The target was the redox-sensing transcriptional repressor Rex from a Pirellulales bacterium.

Target sequence: MSPDSGKPKSGRDIKTLINDIENFLGYNDVSDAIVVGVGHLGEAFMRYKGFSEFGLNVLAGFDLDETKIGKKVDGKEIFSMDKMSNLISRLKVNIAILTVPSDAANAVSKLLVSSGIKAIWNFATIHLDVPEDIVVENVNLASSLAVLSHKLNKKILKENK

Starting binder sequence: SLSDEELRRRIEELYIASAEGMARFEDLLEEAYERGDDEKFEEVLEAFFEFMAEMKEKMRELEREIDQ

All structures and changes in binding described here were predicted by computation, and none was checked by measurement.

The first candidate carried the binder mutations I11->A and Y33->W and was predicted to bind worse than the starting sequence. Both sites lay in the binder's first helix, where I11 had rested against target L148 and S149, and Y33 had touched target H40 and hydrogen-bonded to target E43. Alanine shortens a hydrophobic contact and tryptophan lacks the tyrosine hydroxyl, so either could have contributed. The complex could not be modelled reliably, and the parent sequence was kept.

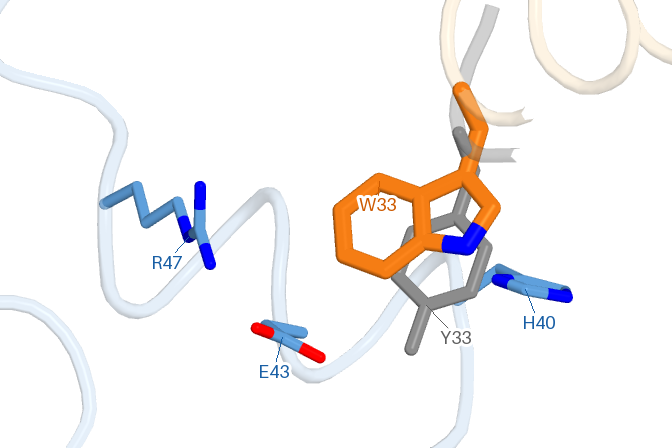
Y33->W near target H40, E43 and R47, with the old side chain in gray, the new one in orange and target residues in blue. Dashes in these pictures mark polar contacts in a single prediction; the text goes by what most predictions agree on, which may be fewer bonds.

The next candidate, with E42->V and I66->E in the binder's second helix, came out behind in the prediction. E42 had lain against target Y48, and I66 against target L148, K151 and L152. No dependable binding geometry emerged, but a carboxylate beside two leucines was a plausible liability, even with a lysine nearby.

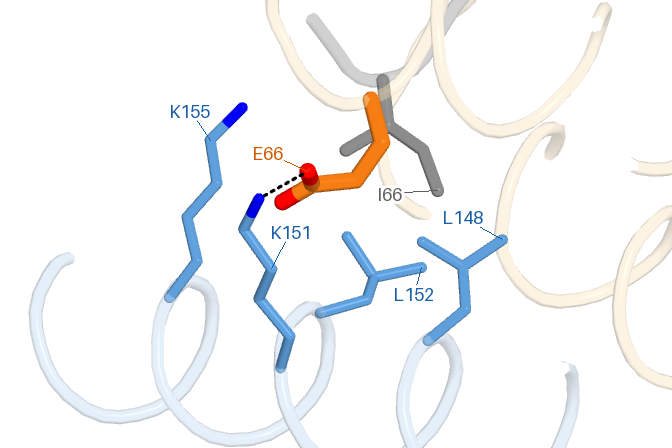
I66->E beside target L148, K151, L152 and K155.

Combining R8->W with F49->R was expected to hurt binding. Binder R8 had hydrogen-bonded to target N153 and touched target L152, while binder F49 sat among target I14, F45, Y48, F51 and W121. The variant's placement was uncertain. Putting a charge into that largely aromatic pocket was probably costly, although the change at position 8 may also have mattered.

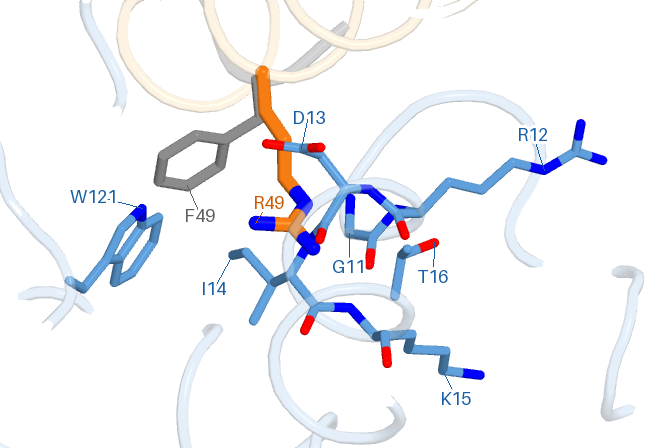
F49->R, overlaid on the earlier design's pose, with target residues G11 to T16 and W121.

With M22->I and F41->Y, predicted binding was essentially unchanged. In the first helix, M22 had only grazed target V139 and N140, and isoleucine settled against N140. In the second, tyrosine kept the contact that F41 had made with target A44, as might be expected of a similar ring. A few contacts shifted elsewhere, and neither mutation was retained.

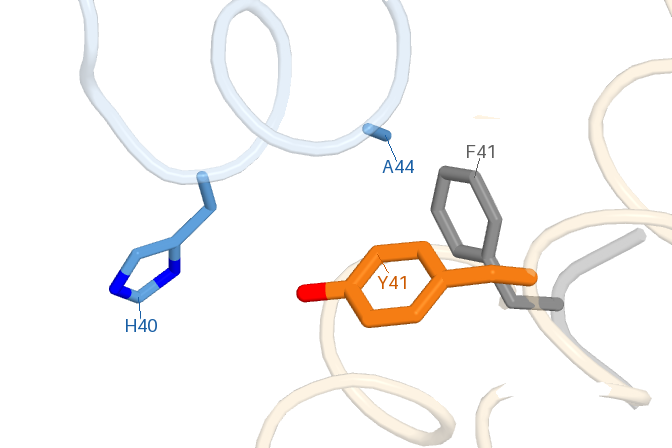
F41->Y with target H40 and A44.

The candidate bearing S18->P and L45->E fell far behind in the prediction. Binder S18 had made only marginal contact with target L141, but it lay within the first helix, where proline would interrupt backbone hydrogen bonding. Binder L45 had nestled against target F45 and Y48, a poor environment for a charge. No reliable complex was obtained, and either mutation could have accounted for the loss.

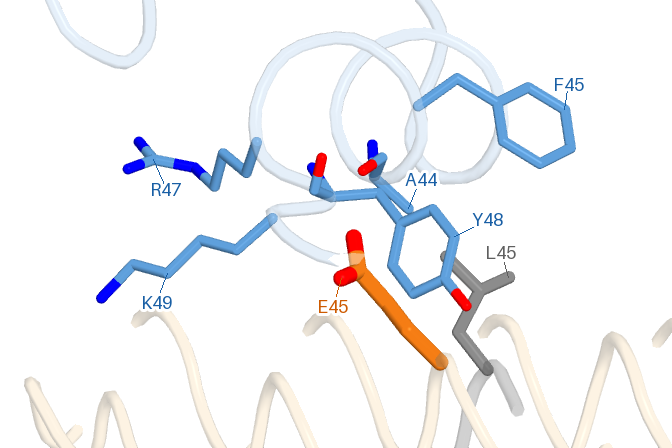
L45->E among target A44, F45, R47, Y48 and K49.

R8->G together with F49->M left the prediction about level with the parent sequence. Glycine gave up the hydrogen bond to target N153, and methionine held on to only Y48 in the target's aromatic pocket. Elsewhere, binder D4 gained a contact with target L152 and a salt bridge to target K155, which may have compensated. A flexible, nonpolar side chain thus seemed tolerable at position 49 in this combination, but the pair was not adopted.

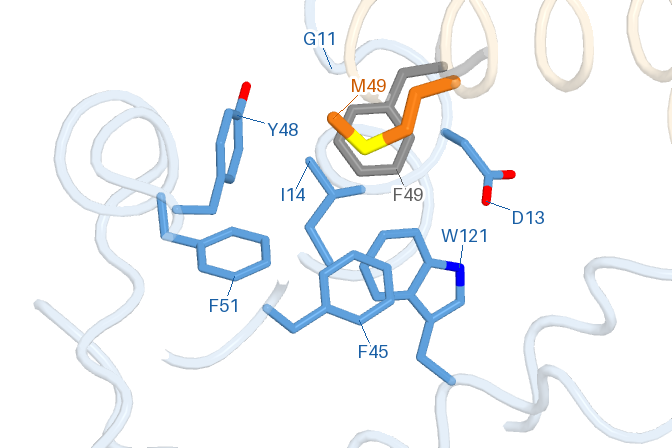
F49->M with target I14, F45, Y48, F51 and W121.

Introducing E42->D and K56->N made no appreciable difference to predicted binding. The shorter acid at binder position 42 still reached target Y48. Asparagine at position 56, in the second helix, lost the lysine's salt bridges to target D13 and E137 and most of its contact with target L141. Those charge pairs apparently added little, and the parent sequence stayed in place.

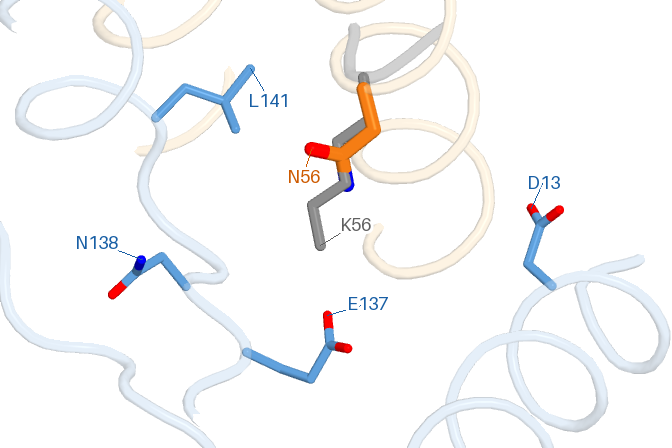
K56->N near target D13, E137, N138 and L141.

A candidate with A53->F and K56->M was predicted to bind worse. Binder A53 had scarcely reached target D13, whereas phenylalanine pressed against target D13, I14, L17 and W121. Methionine lay against target E137 without the lysine's salt bridges. Since those bridges had just appeared dispensable, crowding by the new ring or the covering of target acids with nonpolar groups offered a likelier explanation.

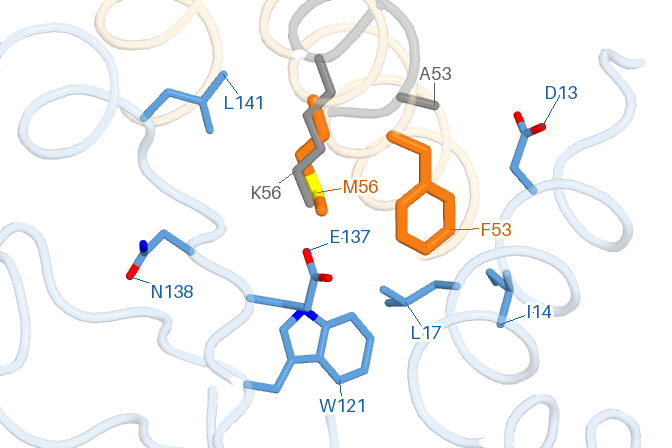
K56->M and A53->F with target D13, I14, L17, W121, E137 and L141.

The pair M22->W and M59->Y came out ahead in the prediction. Tryptophan turned the glancing contacts of binder M22 into packing against target V139 and N140. In the second helix, tyrosine kept the contacts of M59 with target S144 and L145 and extended to L148. The larger, more rigid rings probably covered this surface more fully, although their separate contributions were unknown. The salt bridge from binder K56 to target D13 was lost, as was packing between binder M55 and target L141. This candidate became the parent sequence.

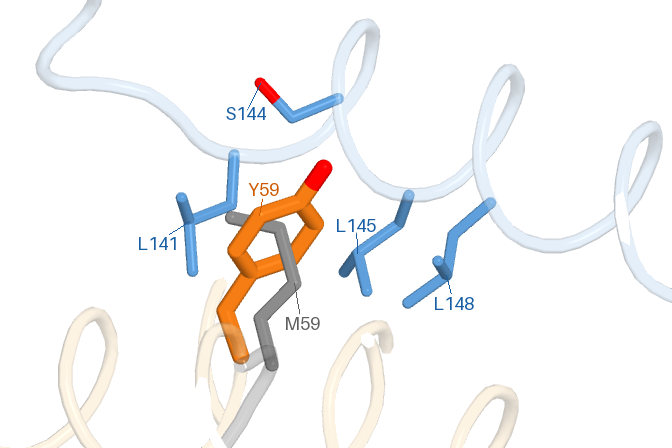
M59->Y against target L141, S144, L145 and L148.

On that background, F49->I with M55->I was predicted to bind far worse. Isoleucine at binder position 49 touched target I14 and Y48 but no longer F45 or F51, while isoleucine at 55 came into closer contact with target L141. Methionine at 49 had lost pocket contacts without an evident penalty, so lost packing alone was an incomplete explanation. Two β-branched residues may have fitted the second helix and its surroundings poorly.

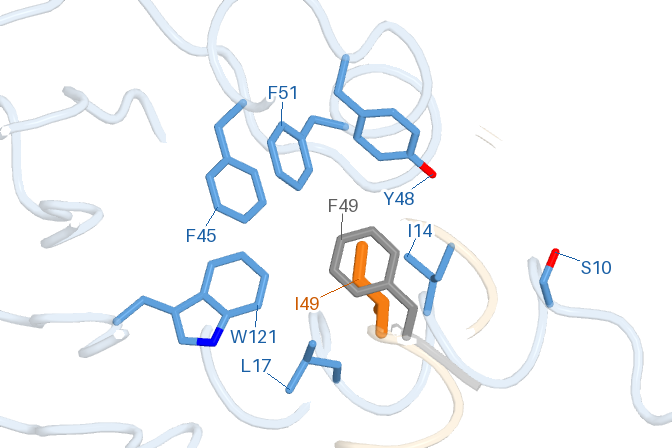
F49->I with target I14, F45, Y48, F51 and W121.

The mutations E46->F and E57->K were expected to hurt substantially. In the second helix, E46 had hydrogen-bonded to target S10 and Y48, and phenylalanine instead lay against target K7, P8 and F54. Position 57 made no persistent target contact with either side chain. Despite some gains elsewhere, binder Y33, L45 and F49 lost contact with target H40, A44 and F45, respectively, suggesting that the E46 hydrogen bonds had helped to position the binder.

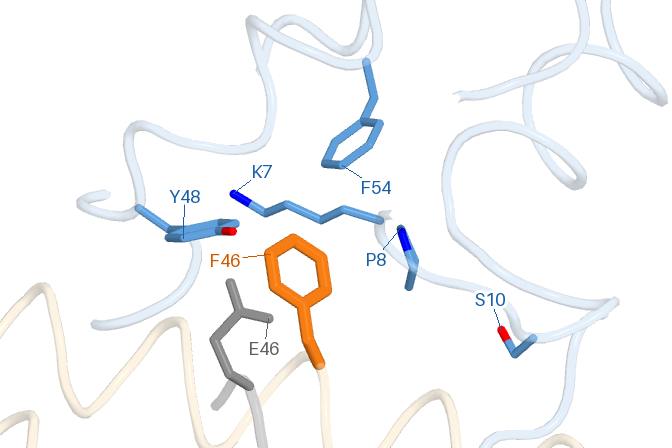
E46->F with target K7, P8, S10, Y48 and F54.

The prediction put the candidate with L14->I and D38->L behind the parent sequence. Binder position 14, in the first helix, still met target L145. At position 38, in the second, leucine lay against target R47, which aspartate had only brushed. The contacts did not clearly explain the result, though the altered shape at 14 or the removal of an acid near an arginine may have contributed.

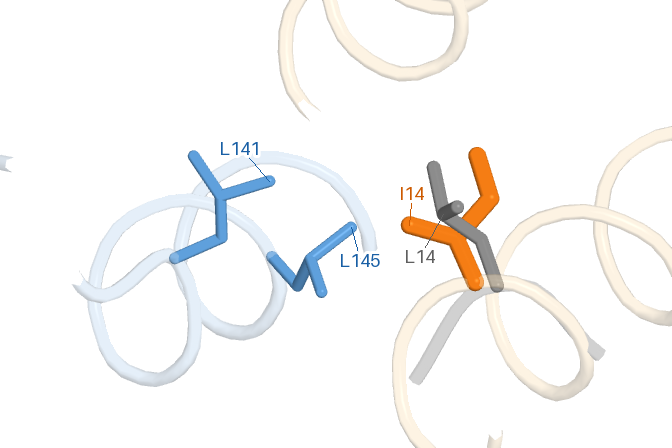
L14->I next to target L141 and L145.

D4->Y combined with I66->V was expected to help. At the start of the binder's first helix, D4 had touched target I156 while sitting close to the like charge of target E159. Tyrosine removed that likely repulsion and packed against both L152 and I156 of the target. Valine at 66 kept hydrophobic contact with target L148 and L152, and its backbone hydrogen-bonded to target K155. The contacts pointed to position 4 as the source of the gain, but it was not tested alone. Binder Y33 lost its hydrogen bond to target E43, and binder R8 its contact with target L152. Both mutations were carried into the new parent sequence.

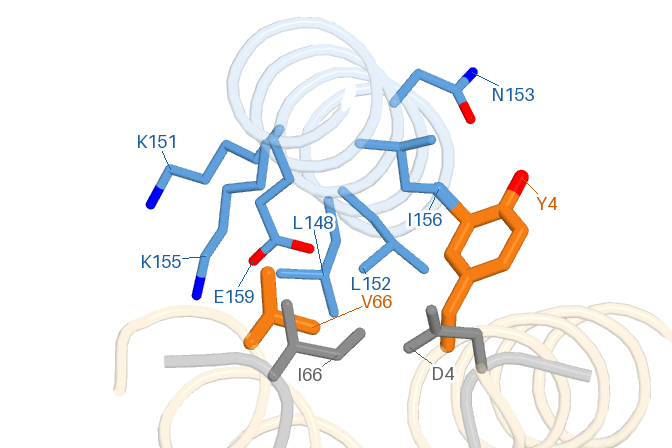
I66->V and D4->Y with target L148, K151, L152, K155, I156 and E159.

A candidate containing L14->A and F49->R was predicted to bind much worse and could not be placed on the target with confidence. Alanine removed most of the side chain that had contacted target L145, and arginine again put a charge where phenylalanine had met target I14, F45, Y48 and F51. Two separate hydrophobic patches were probably compromised at once.

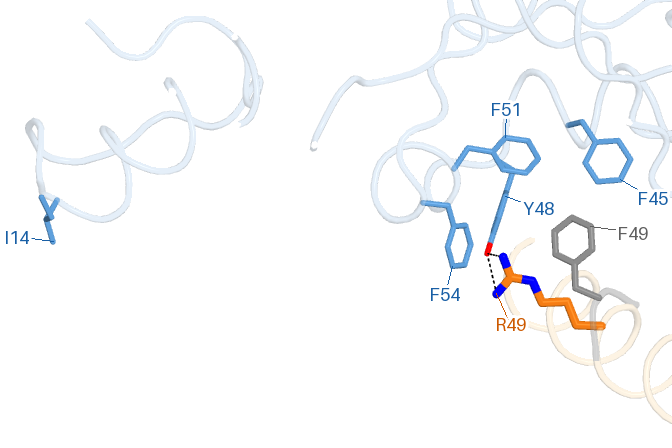
F49->R among target I14, F45, Y48, F51 and F54.

With Y15->V and D67->F, the binder came out behind in the prediction. Y15, in the first helix, had spanned target A142 and L145, whereas valine reached only L145. Near the end of the second helix, phenylalanine replaced the salt bridge from D67 to target K151 with packing against K151 and L148. The new nonpolar contact apparently failed to repay the loss of the tyrosine ring, the charge pair or both.

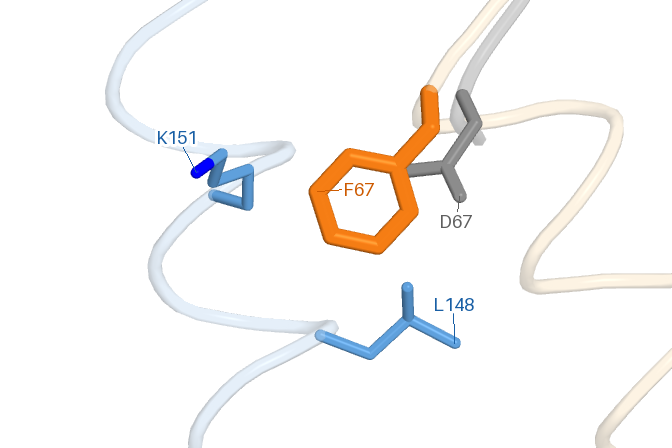
D67->F beside target L148 and K151.

Pairing E50->I with L62->A in the second helix was expected to hurt. Binder E50 had been in slight contact with target D13, and isoleucine found no steady partner. Position 62 only skimmed target L148 before and after. These contacts did not account for the result; the leucine may have supported neighboring side chains or the binder's own fold.

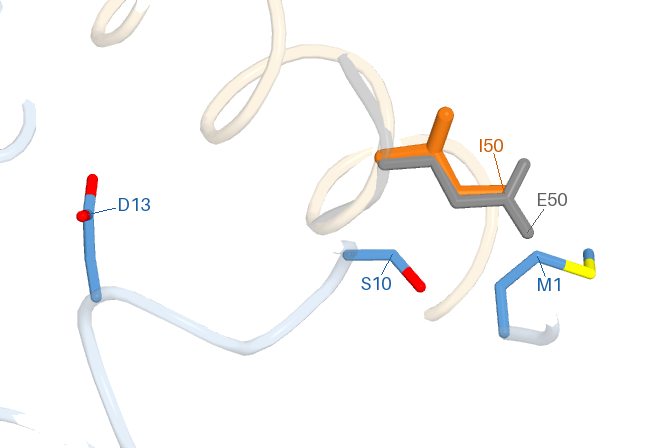
E50->I near target M1, S10 and D13.

When L62->A was combined with Y59->L, predicted binding was far worse. Binder Y59 had stretched across target L141, S144, L145 and L148, and leucine retained only L145. Alanine at 62 again remained at the margin of target L148. New contacts from binder F48 to target V139 and binder K56 to target L141 did not make up the difference. The drop exceeded that of the previous candidate, which shared L62->A, consistent with an important role for the ring at 59.

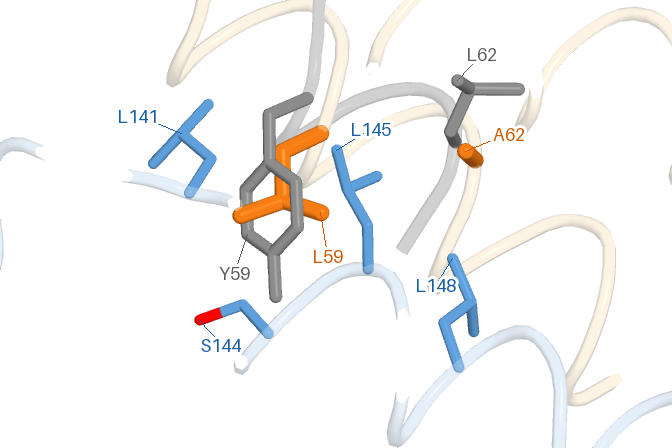
Y59->L and L62->A along target L141, S144, L145 and L148.

The candidate with F41->E and M52->N was predicted to bind better. Binder F41 had leaned on target A44 and R47, and glutamate kept the A44 contact while forming a salt bridge with R47. Asparagine at 52, also in the second helix, kept the methionine's contact with target V139 but released L17 and F123. Binder F49 now reached target F123, and binder I11 reached target L145. The new charge pair and this repacking could each have helped, and both mutations entered the parent sequence.

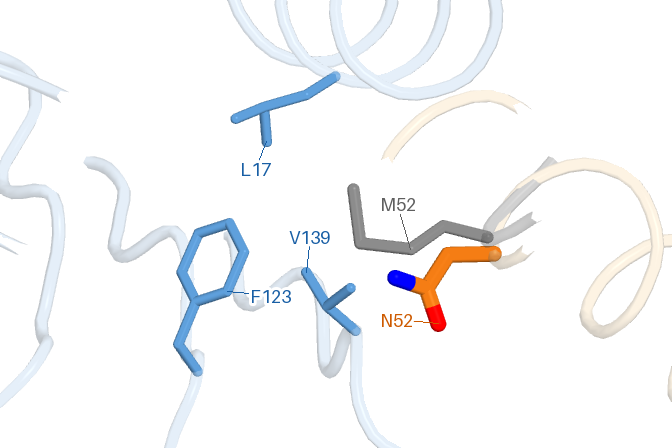
M52->N with target L17, F123 and V139.

L7->I with K56->Q was expected neither to help nor to hurt appreciably. Isoleucine in the first helix preserved the leucine's contact with target L152. Glutamine exchanged the salt bridge to target E137 for a hydrogen bond to the backbone of target N138, again suggesting that binder position 56 did not need a charge. The parent sequence was retained.

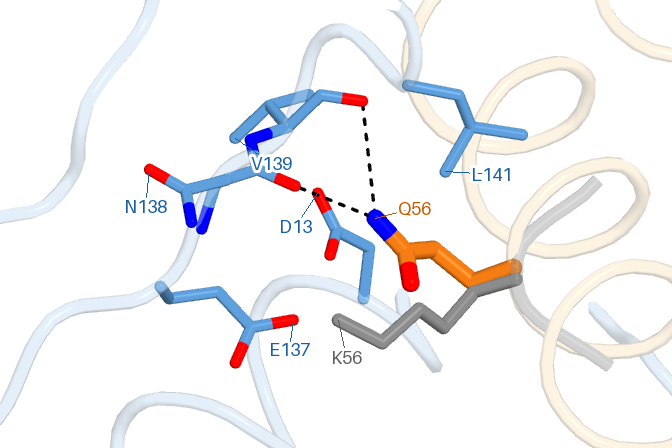
K56->Q near target D13, E137, N138, V139 and L141.

The best design was therefore the candidate that added F41->E and M52->N to the earlier M22->W, M59->Y, D4->Y and I66->V. It was predicted to bind far better than the starting sequence, with a confidently modelled interface.

Final binder sequence: SLSYEELRRRIEELYIASAEGWARFEDLLEEAYERGDDEKEEEVLEAFFEFNAEMKEKYRELEREVDQ

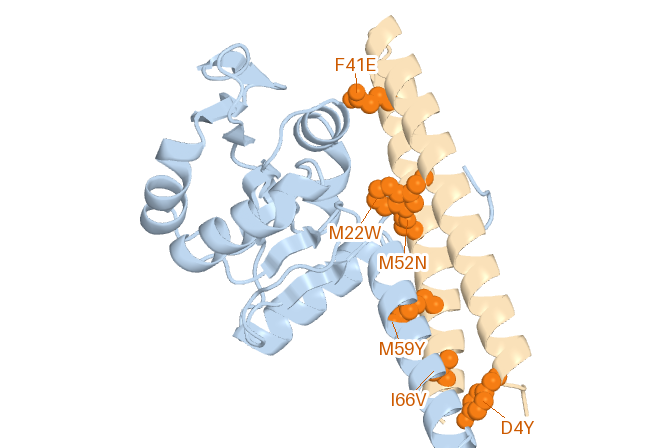
The final complex, with the target in pale blue, the binder in pale orange and side chains that differ from the start as orange spheres.

Overall, the predictions favored a binder that covered two hydrophobic regions of Rex, although the pairing of mutations left individual preferences as inferences. Along the target helix from L141 to I156, they favored aromatic residues at binder positions 4, 15 and 59, and aliphatic residues at 7, 11, 14, 62 and 66, with leucine preferred at 14 and 62. Tryptophan at 22 covered the adjoining target V139 and N140. At the patch around target I14, F45, Y48 and F51, they favored leucine at binder position 45 and phenylalanine at 49, where methionine was tolerated in one combination.

Around these regions, the favored polar contacts ran from binder E41 to target R47, from binder E46 to target S10 and Y48, and possibly from binder D67 to target K151. Tyrosine remained at binder position 33 against target H40 and E43, asparagine was accommodated at 52, and 56 accepted neutral polar residues. The predictions argued against charges at binder positions 45, 49 and 66, an acid at 4 beside target E159, proline within a helix, and shortening the side chains at 11, 14, 15, 59 or 62. They also disfavored candidates with phenylalanine at 46, 53 or 67, where new packing came without better predicted binding.